Interviewer: The target is a PadR family transcriptional regulator from Bacteroidota: MTEEEIISWIFLSIALASQTEPANIQEISNIADGINHAIPNHKELQTSISWLSKQLLISKFEKKYQLTDLGKLEYEKASKSTNILFGIWKNLELRIENINKNN

The starting minibinder is: SSLFDEPVELSEDFQDYYLDLMDRALEEAGDLSLGTFERVKEEQLARRFGLFFGKPPSEMSGEELEEAERFVRIMTAAYARRYRELLRERARRQ

Structure prediction before any mutation:
């Protein structure tokens, strides 16, 4: 997987895991496993969370994670053209690639 | 530079996550013998710490090996503390 593909995978997992309340790493990992049929390793989780936090797309409070308002906007843009989970993931990948190019 | 070349951090929330996985793996094994603990610990370290996943030590840089050693040291100590706590809890219940 590319770096952007990994980051978008973890972002999607946080978005889905935190819909009703902030999510811990176990809950995020469970959703990620459901999406990709693989449990994310430490570096995949840590680097993605760090990058997403730095971009202000997610926030952390008391060991739990949720989308910021900016993160919710990015998720909405990625889900506007499709409700298919794999399609949302690929749209997020493109958006993250664009953000990363501008950094 | 690659985002995934940054140093690995092991914050308290990640340590808690890995300790919970260890607890469940020990419960599944059904045995708190030292031999079972050591086997489960090695499996957890190999599976969960991404610097080793999909890359043999012979392909790691000196910085990656140092980072991996620090990871293993921190988590080995954390797993040992949790194991002793589990043994004390079992002893109190018996």
């Amino acid at each position: 997987m590319t770096e952007e593909e990994i980051i978008s995978w973890i972002f999607l997992s946080i978005a889905l895991a935190s819909q009703t309340e902030p999510a811990n790493i176990q809950e995020i990992s469970n959703i990620a496993d459901g999406i990709n049929h693989a449990i994310p390793n430490h570096k995949e989780l840590q680097t993605s969370i760090s990058w997403l936090s730095k971009q202000l797309l997610i926030s952390k409070f008391e060991k739990k994670y949720q989308l910021t308002d900016l993160g919710k906007l990015e998720y909405e843009k990625a889900s506007k053209s499709t409700n298919i989970l794999f399609g949302i993931w690929k749209n997020l990948e493109l958006r993250i690639e664009n953000i990363n190019k501008n950094n | 530079s690659s985002l995934f070349d940054e140093p690995v951090e092991l914050s308290e929330d990640f340590q808690d996550y890995y300790l919970d996985l260890m607890d469940r793996a020990l419960e599944e094994a059904g045995d708190l013998s030292l031999g079972t603990f050591e086997r489960v610990k090695e499996e957890q370290l190999a599976r969960r710490f991404g610097l080793f996943f999909g890359k043999p030590p012979s392909e790691m840089s000196g910085e990656e090996l140092e980072e991996a050693e620090r990871f293993v040291r921190i988590m080995t100590a954390a797993y040992a503390r949790r194991y002793r706590e589990l043994l004390r809890e079992r002893a109190r219940r018996q």

Designer: Every structure and outcome here is a prediction, with no binding measurements behind it.

Interviewer: The first mutant combines V8A and Y18F. What happens?

Designer: The binder's Val8, in the N-terminal loop, rests against target Lys43 and Gln46, while its Tyr18, in helix 1, touches and hydrogen-bonds to target His42. Predicted binding is much weaker, and no reliable pose emerges. Alanine offers less surface and phenylalanine lacks the hydroxyl, so either loss could be responsible.

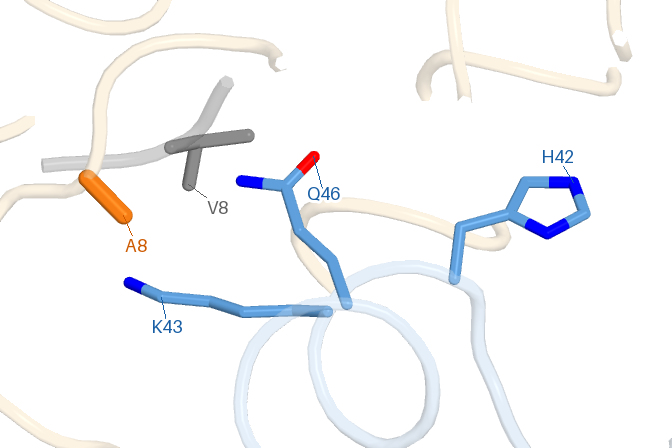
V8A near target His42, Lys43 and Gln46, with the old side chain gray, the new one orange and target residues blue. The close-ups each come from a single predicted structure, whose polar contacts are dashed; the text goes by what most predictions agree on, which may be fewer bonds.

Interviewer: What about Y18F with R24E?

Designer: Besides the Tyr18 contact, this alters binder Arg24 in helix 1, which hydrogen-bonds to target Gln26. The mutant comes out far behind in the prediction, with no dependable placement. The recurrence of Y18F suggests that the hydroxyl matters, though the charge reversal could also hurt.

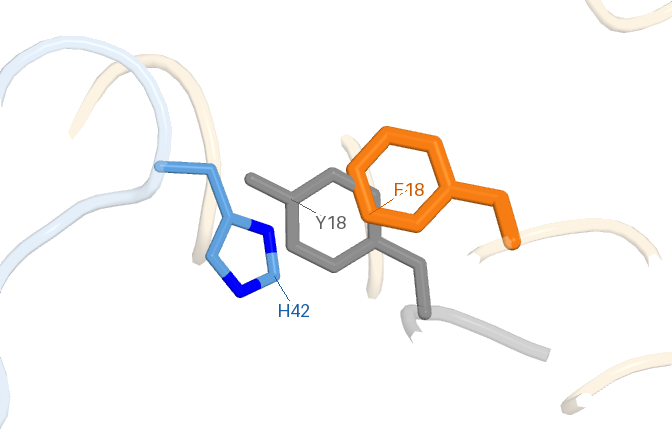
Y18F beside target His42.

Interviewer: And E9A with F14E?

Designer: The backbone of binder Glu9 hydrogen-bonds to target His42 and Gln46. Binder Phe14, in helix 1, nestles among target Ile25, His42, Leu45 and Gln46. Predicted affinity decreases sharply, and the binder's position becomes uncertain. A carboxylate is probably costly to bury in that partly hydrophobic patch, although E9A may contribute.

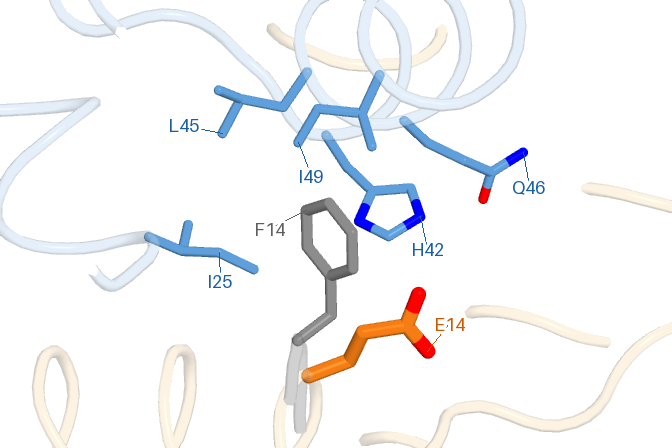
F14E overlaid on the parent's pose, among target Ile25, His42, Leu45 and Gln46.

Interviewer: How do L3R and Y17N fare?

Designer: Binder Leu3 leans on target Trp51 and makes a backbone hydrogen bond to Glu3. Binder Tyr17, in helix 1, covers target Ile25 and Gln26 and hydrogen-bonds to Ser29. The modelled interaction gets much weaker, leaving no trustworthy contacts to inspect. Both mutations exchange packing surface for polar groups, which plausibly suit the tryptophan and isoleucine poorly.

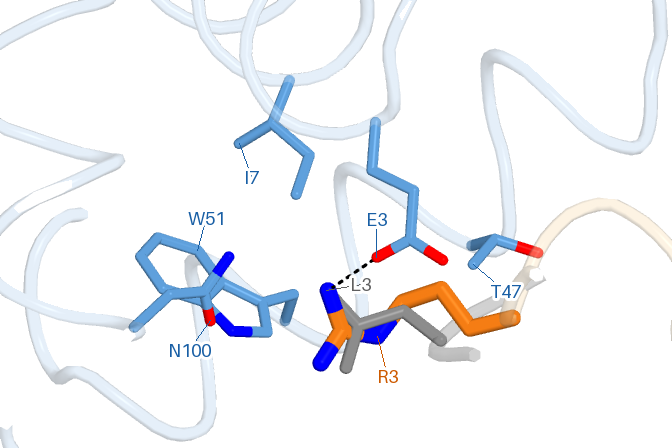
L3R with target Glu3, Ile7, Thr47 and Trp51.

Interviewer: Suppose the mutations are F4H and F14D.

Designer: The binder's loop residue Phe4 lies against target Glu3, Ile6, Ile7, Lys43 and Thr47, its backbone bonding to Lys43. Its Phe14 occupies the patch around target Leu45. This pair is predicted to weaken binding greatly, and no clear pose remains. I suspect that two hydrophobic anchors are compromised at once.

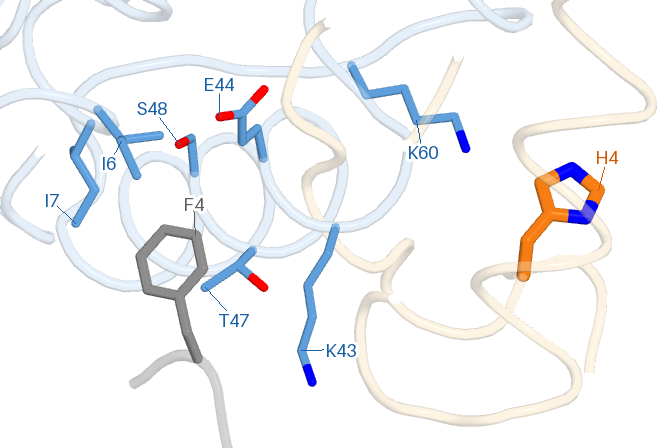
F4H overlaid on the parent's pose, near target Ile6, Ile7, Lys43 and Thr47.

Interviewer: What does F14K do alongside D16E?

Designer: Phe14 again leaves its patch, and binder Asp16, which forms a salt bridge with target Lys63, gains a carbon. Predicted binding is far weaker, without a convincing pose. Mutants with either charge at position 14 now trail, suggesting a need for nonpolar surface, though each carries a second mutation.

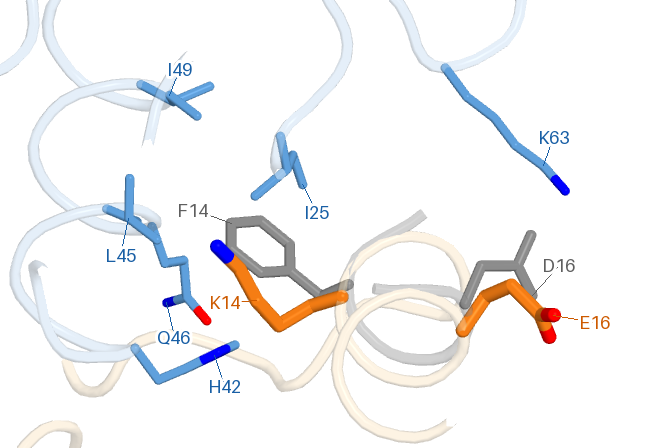
F14K and D16E overlaid on the parent's pose, with target Ile25, His42, Leu45 and Lys63.

Interviewer: How about P7A, E9D and Y17K?

Designer: In the binder, Pro7 has no lasting target contact, Glu9 bonds through its backbone, and Tyr17 covers target Ile25 and Gln26. Predicted affinity decreases steeply, and the binder cannot be placed reliably. Losing the aromatic ring may cost packing, while removing proline may loosen the loop.

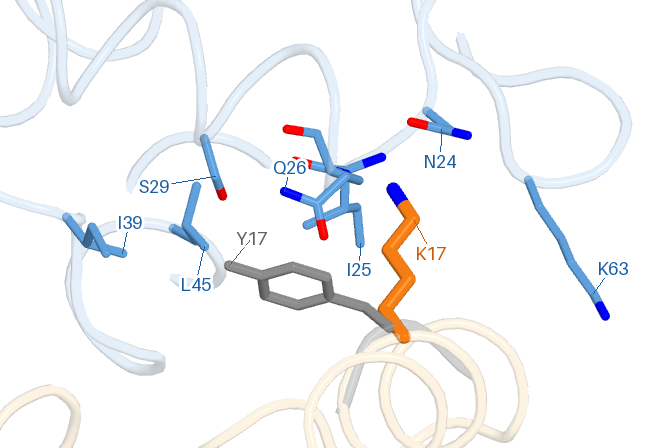
Y17K overlaid on the parent's pose, near target Ile25, Gln26 and Ser29.

Interviewer: What comes of V8T with K41R?

Designer: Binder Val8 sits against target Lys43 and Gln46, while binder Lys41, in helix 2, makes no consistent contact. This mutant comes out ahead in the prediction and becomes the parent. Thr8 only grazes target Lys43, Gln46 and Thr47, and Arg41 finds no steady partner.

Elsewhere, binder Ser11 gains hydrogen bonds to target Gln46, and Leu3 reaches target Ile7. Binder Phe4 releases target Lys43, and Glu9 loses its bond to target His42. The benefit may come from the loop resettling, but neither mutation can be credited alone.

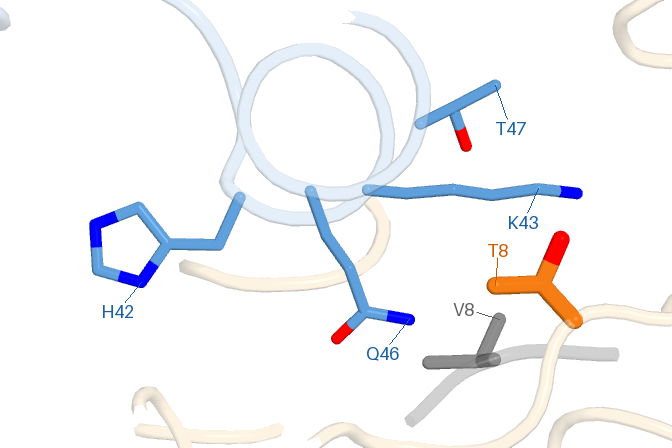
V8T beside target His42, Lys43, Gln46 and Thr47.

Interviewer: On that parent, what do M22L and F52W do?

Designer: Binder Met22, in helix 1, has no stable target contact. Binder Phe52, in helix 2, presses against target His42, Lys43 and Gln46, with a backbone-to-backbone hydrogen bond to Lys43. Predicted binding is stronger, so both mutations carry forward.

Trp52 keeps those contacts, and Leu22 remains unengaged. Binder Phe4 picks up target Glu44 and the backbone of binder Glu6 bonds to target Lys43, while Leu3 leaves target Ile7. The larger indole may cover the surface more fully, though Leu22 could help internally.

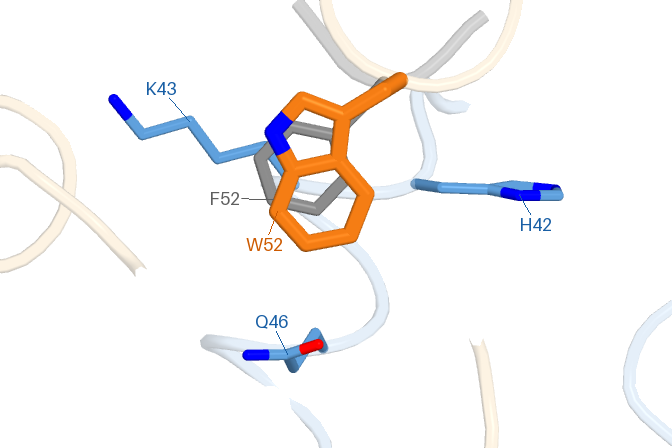
F52W against target His42, Lys43 and Gln46.

Interviewer: And L34P, W52F and A77E together?

Designer: Binder Leu34 and Ala77, in helices 2 and 3, lack regular target contacts, whereas Trp52 has those just described. The modelled interaction gets far weaker. Phe52 touches only target His42, and binder Ser11 and Tyr17 lose hydrogen bonds to target Gln46 and Gln26, respectively, despite new packing against target Lys63. Proline may distort helix 2, compounding the effect of a smaller ring.

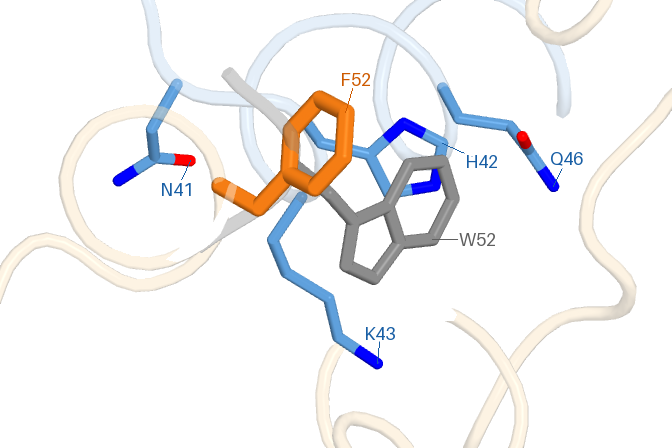
W52F with target Asn41, His42, Lys43 and Gln46.

Interviewer: What happens with L3K, F4H and F14E?

Designer: In this parent, Leu3 meets target Thr47 and Trp51, Phe4 sits by target Ile6 and Ile7, and Phe14 by target Ile25 and Leu45. The mutant falls far behind in the prediction and has no well-defined pose. Making all three polar or charged probably removes much of the hydrophobic drive to associate.

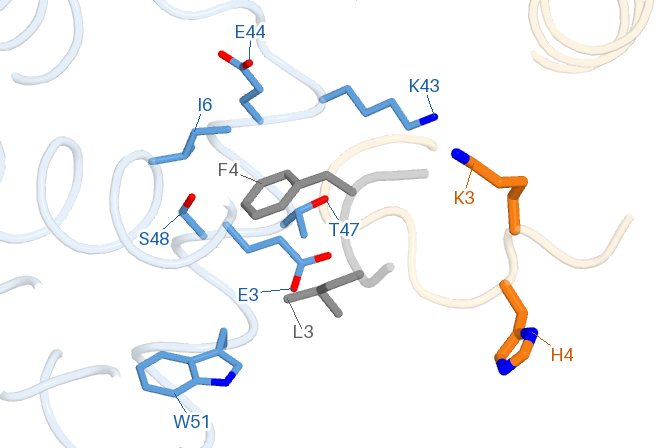
F4H and L3K overlaid on the parent's pose, near target Glu3, Ile6, Thr47 and Trp51.

Interviewer: How does a mutant with E9V, Y17W and R48S compare?

Designer: Binder Glu9 bonds through its backbone to target Gln46. Binder Tyr17 now touches target Ile25 and His42 and hydrogen-bonds to Gln26, while binder Arg48, in helix 2, has no persistent contact. Predicted affinity increases, making this the parent.

Val9 keeps the backbone bond, Trp17 keeps the packing without the hydrogen bond, and Ser48 stays unengaged. New backbone bonds join binder Phe4 to target Glu3 and binder Phe53 to target Asn41, while bonds from binder Glu6 and Asp13 to target Lys43 and Tyr65 disappear. Aromatic surface may matter more than the hydroxyl at position 17, although the three effects are inseparable.

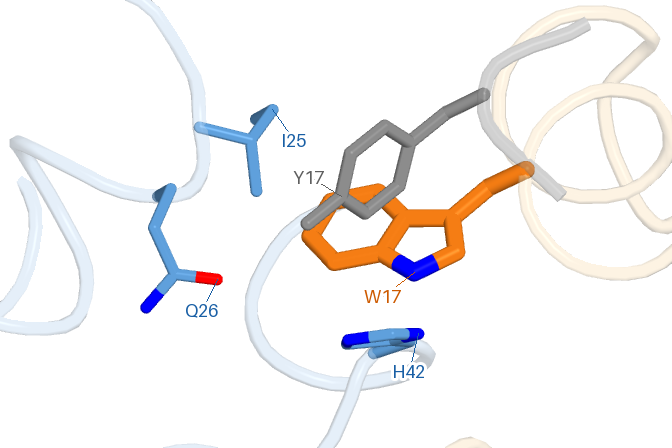
Y17W beside target Ile25, Gln26 and His42.

Interviewer: What about F4S, D13P and Y18R?

Designer: Binder Phe4 covers target Ile6 and Ile7, binder Asp13 forms a salt bridge with target Lys60 and touches Lys63, and binder Tyr18 holds target His42. Predicted binding is much weaker, with no credible arrangement of the complex. Lost packing, a proline in place of a salt bridge, and arginine near a basic surface are all plausible causes.

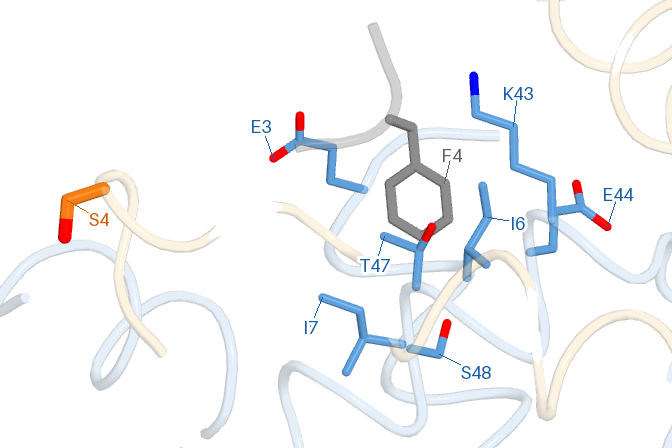
F4S overlaid on the parent's pose, among target Glu3, Ile6, Ile7 and Thr47.

Interviewer: And V9L with L51N?

Designer: The backbone of binder Val9 bonds to target Gln46. Binder Leu51, in helix 2, rests on target His42, and their backbones share a hydrogen bond. The pair is predicted to weaken binding substantially. Yet Leu9 and Asn51 retain the same interactions, so the contacts don't explain this result.

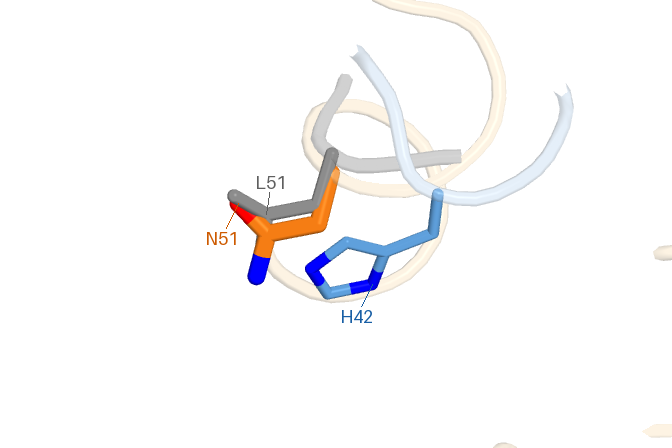
L51N next to target His42.

Interviewer: What does W52F do when paired with S2D?

Designer: Binder Ser2 just brushes target Glu3, and binder Trp52 spans target His42, Lys43 and Gln46. Predicted affinity decreases. Phe52 keeps those partners and adds a backbone bond to His42, binder Ser11 gains packing against target Gln46, and Asp2 still skims target Glu3. The smaller ring may cover less surface, or the neighbouring acids may repel each other.

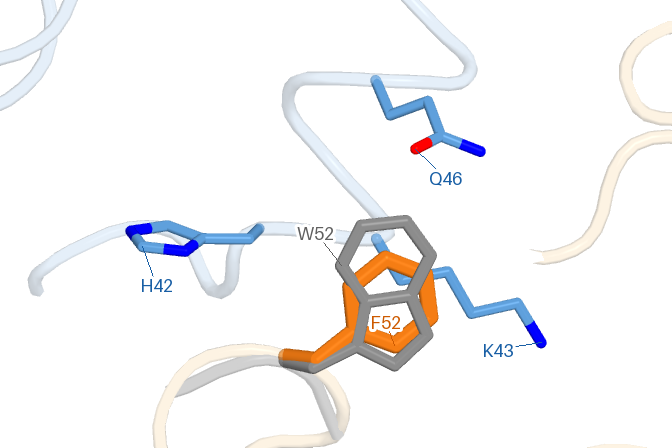
W52F against target His42, Lys43 and Gln46.

Interviewer: How do F4W, W17N and L51S fare?

Designer: Binder Phe4 contacts target Glu3, Ile6, Ile7 and Thr47. Binder Trp17 and Leu51 both meet target His42, with Trp17 also covering target Ile25. The modelled interaction gets much weaker.

Trp4 touches target Glu3, Ile6 and Glu44 but misses Ile7 and Thr47. Asn17 scarcely reaches target His42, while Ser51 preserves the leucine's contacts. Tryptophan may fit poorly at position 4, and asparagine seems too small to cover target Ile25.

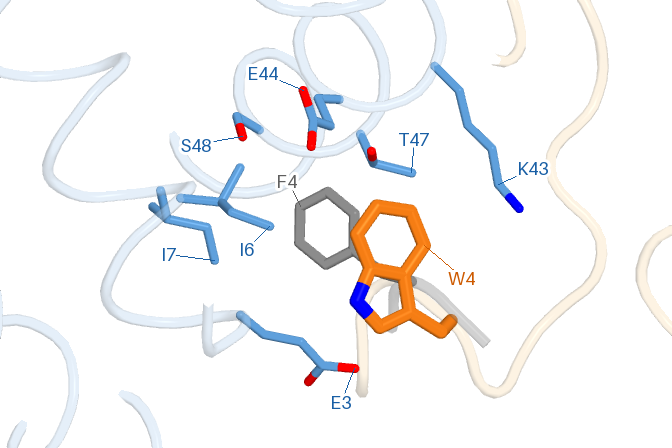
F4W with target Glu3, Ile6, Ile7, Glu44 and Thr47.

Interviewer: Which design is best overall?

Designer: The one carrying V8T, E9V, Y17W, M22L, K41R, R48S and F52W. It comes out far ahead of the start in the prediction, with a confidently modelled interface. Its sequence is: SSLFDEPTVLSEDFQDWYLDLLDRALEEAGDLSLGTFERVREEQLARSFGLWFGKPPSEMSGEELEEAERFVRIMTAAYARRYRELLRERARRQ

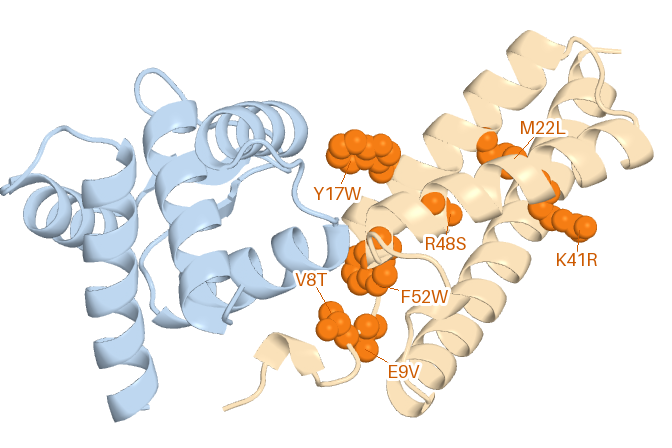
The final complex, with the target pale blue, the binder pale orange and side chains that differ from the start as orange spheres.

Interviewer: What does this target want from a binder?

Designer: Every mutant combines mutations, so individual preferences are inferences. The predictions favor hydrophobic anchors on the binder: Leu3 against target Trp51, Phe4 against target Ile6 and Ile7, and Phe14 against target Ile25 and Leu45. They also favor surrounding target His42 with the binder's Phe14, Trp17, Tyr18, Leu51 and Trp52, keeping large rings at 17 and 52 and the hydroxyl at 18.

Polar contacts complete the favored interface. Binder Asp13, Asp16 and Glu67 pair with target Lys60, Lys63 and Lys43, respectively, and the small, polar Thr8 also meets that last lysine. Binder Ser11 and the backbone at position 9 hydrogen-bond to target Gln46.

The predictions argue against charged or small polar residues at the hydrophobic anchors and position 17, polar replacements for Leu51, and prolines in the helices. Extra bulk needs to fit its site: the favored design has tryptophan at 17 and 52 but keeps phenylalanine at 4.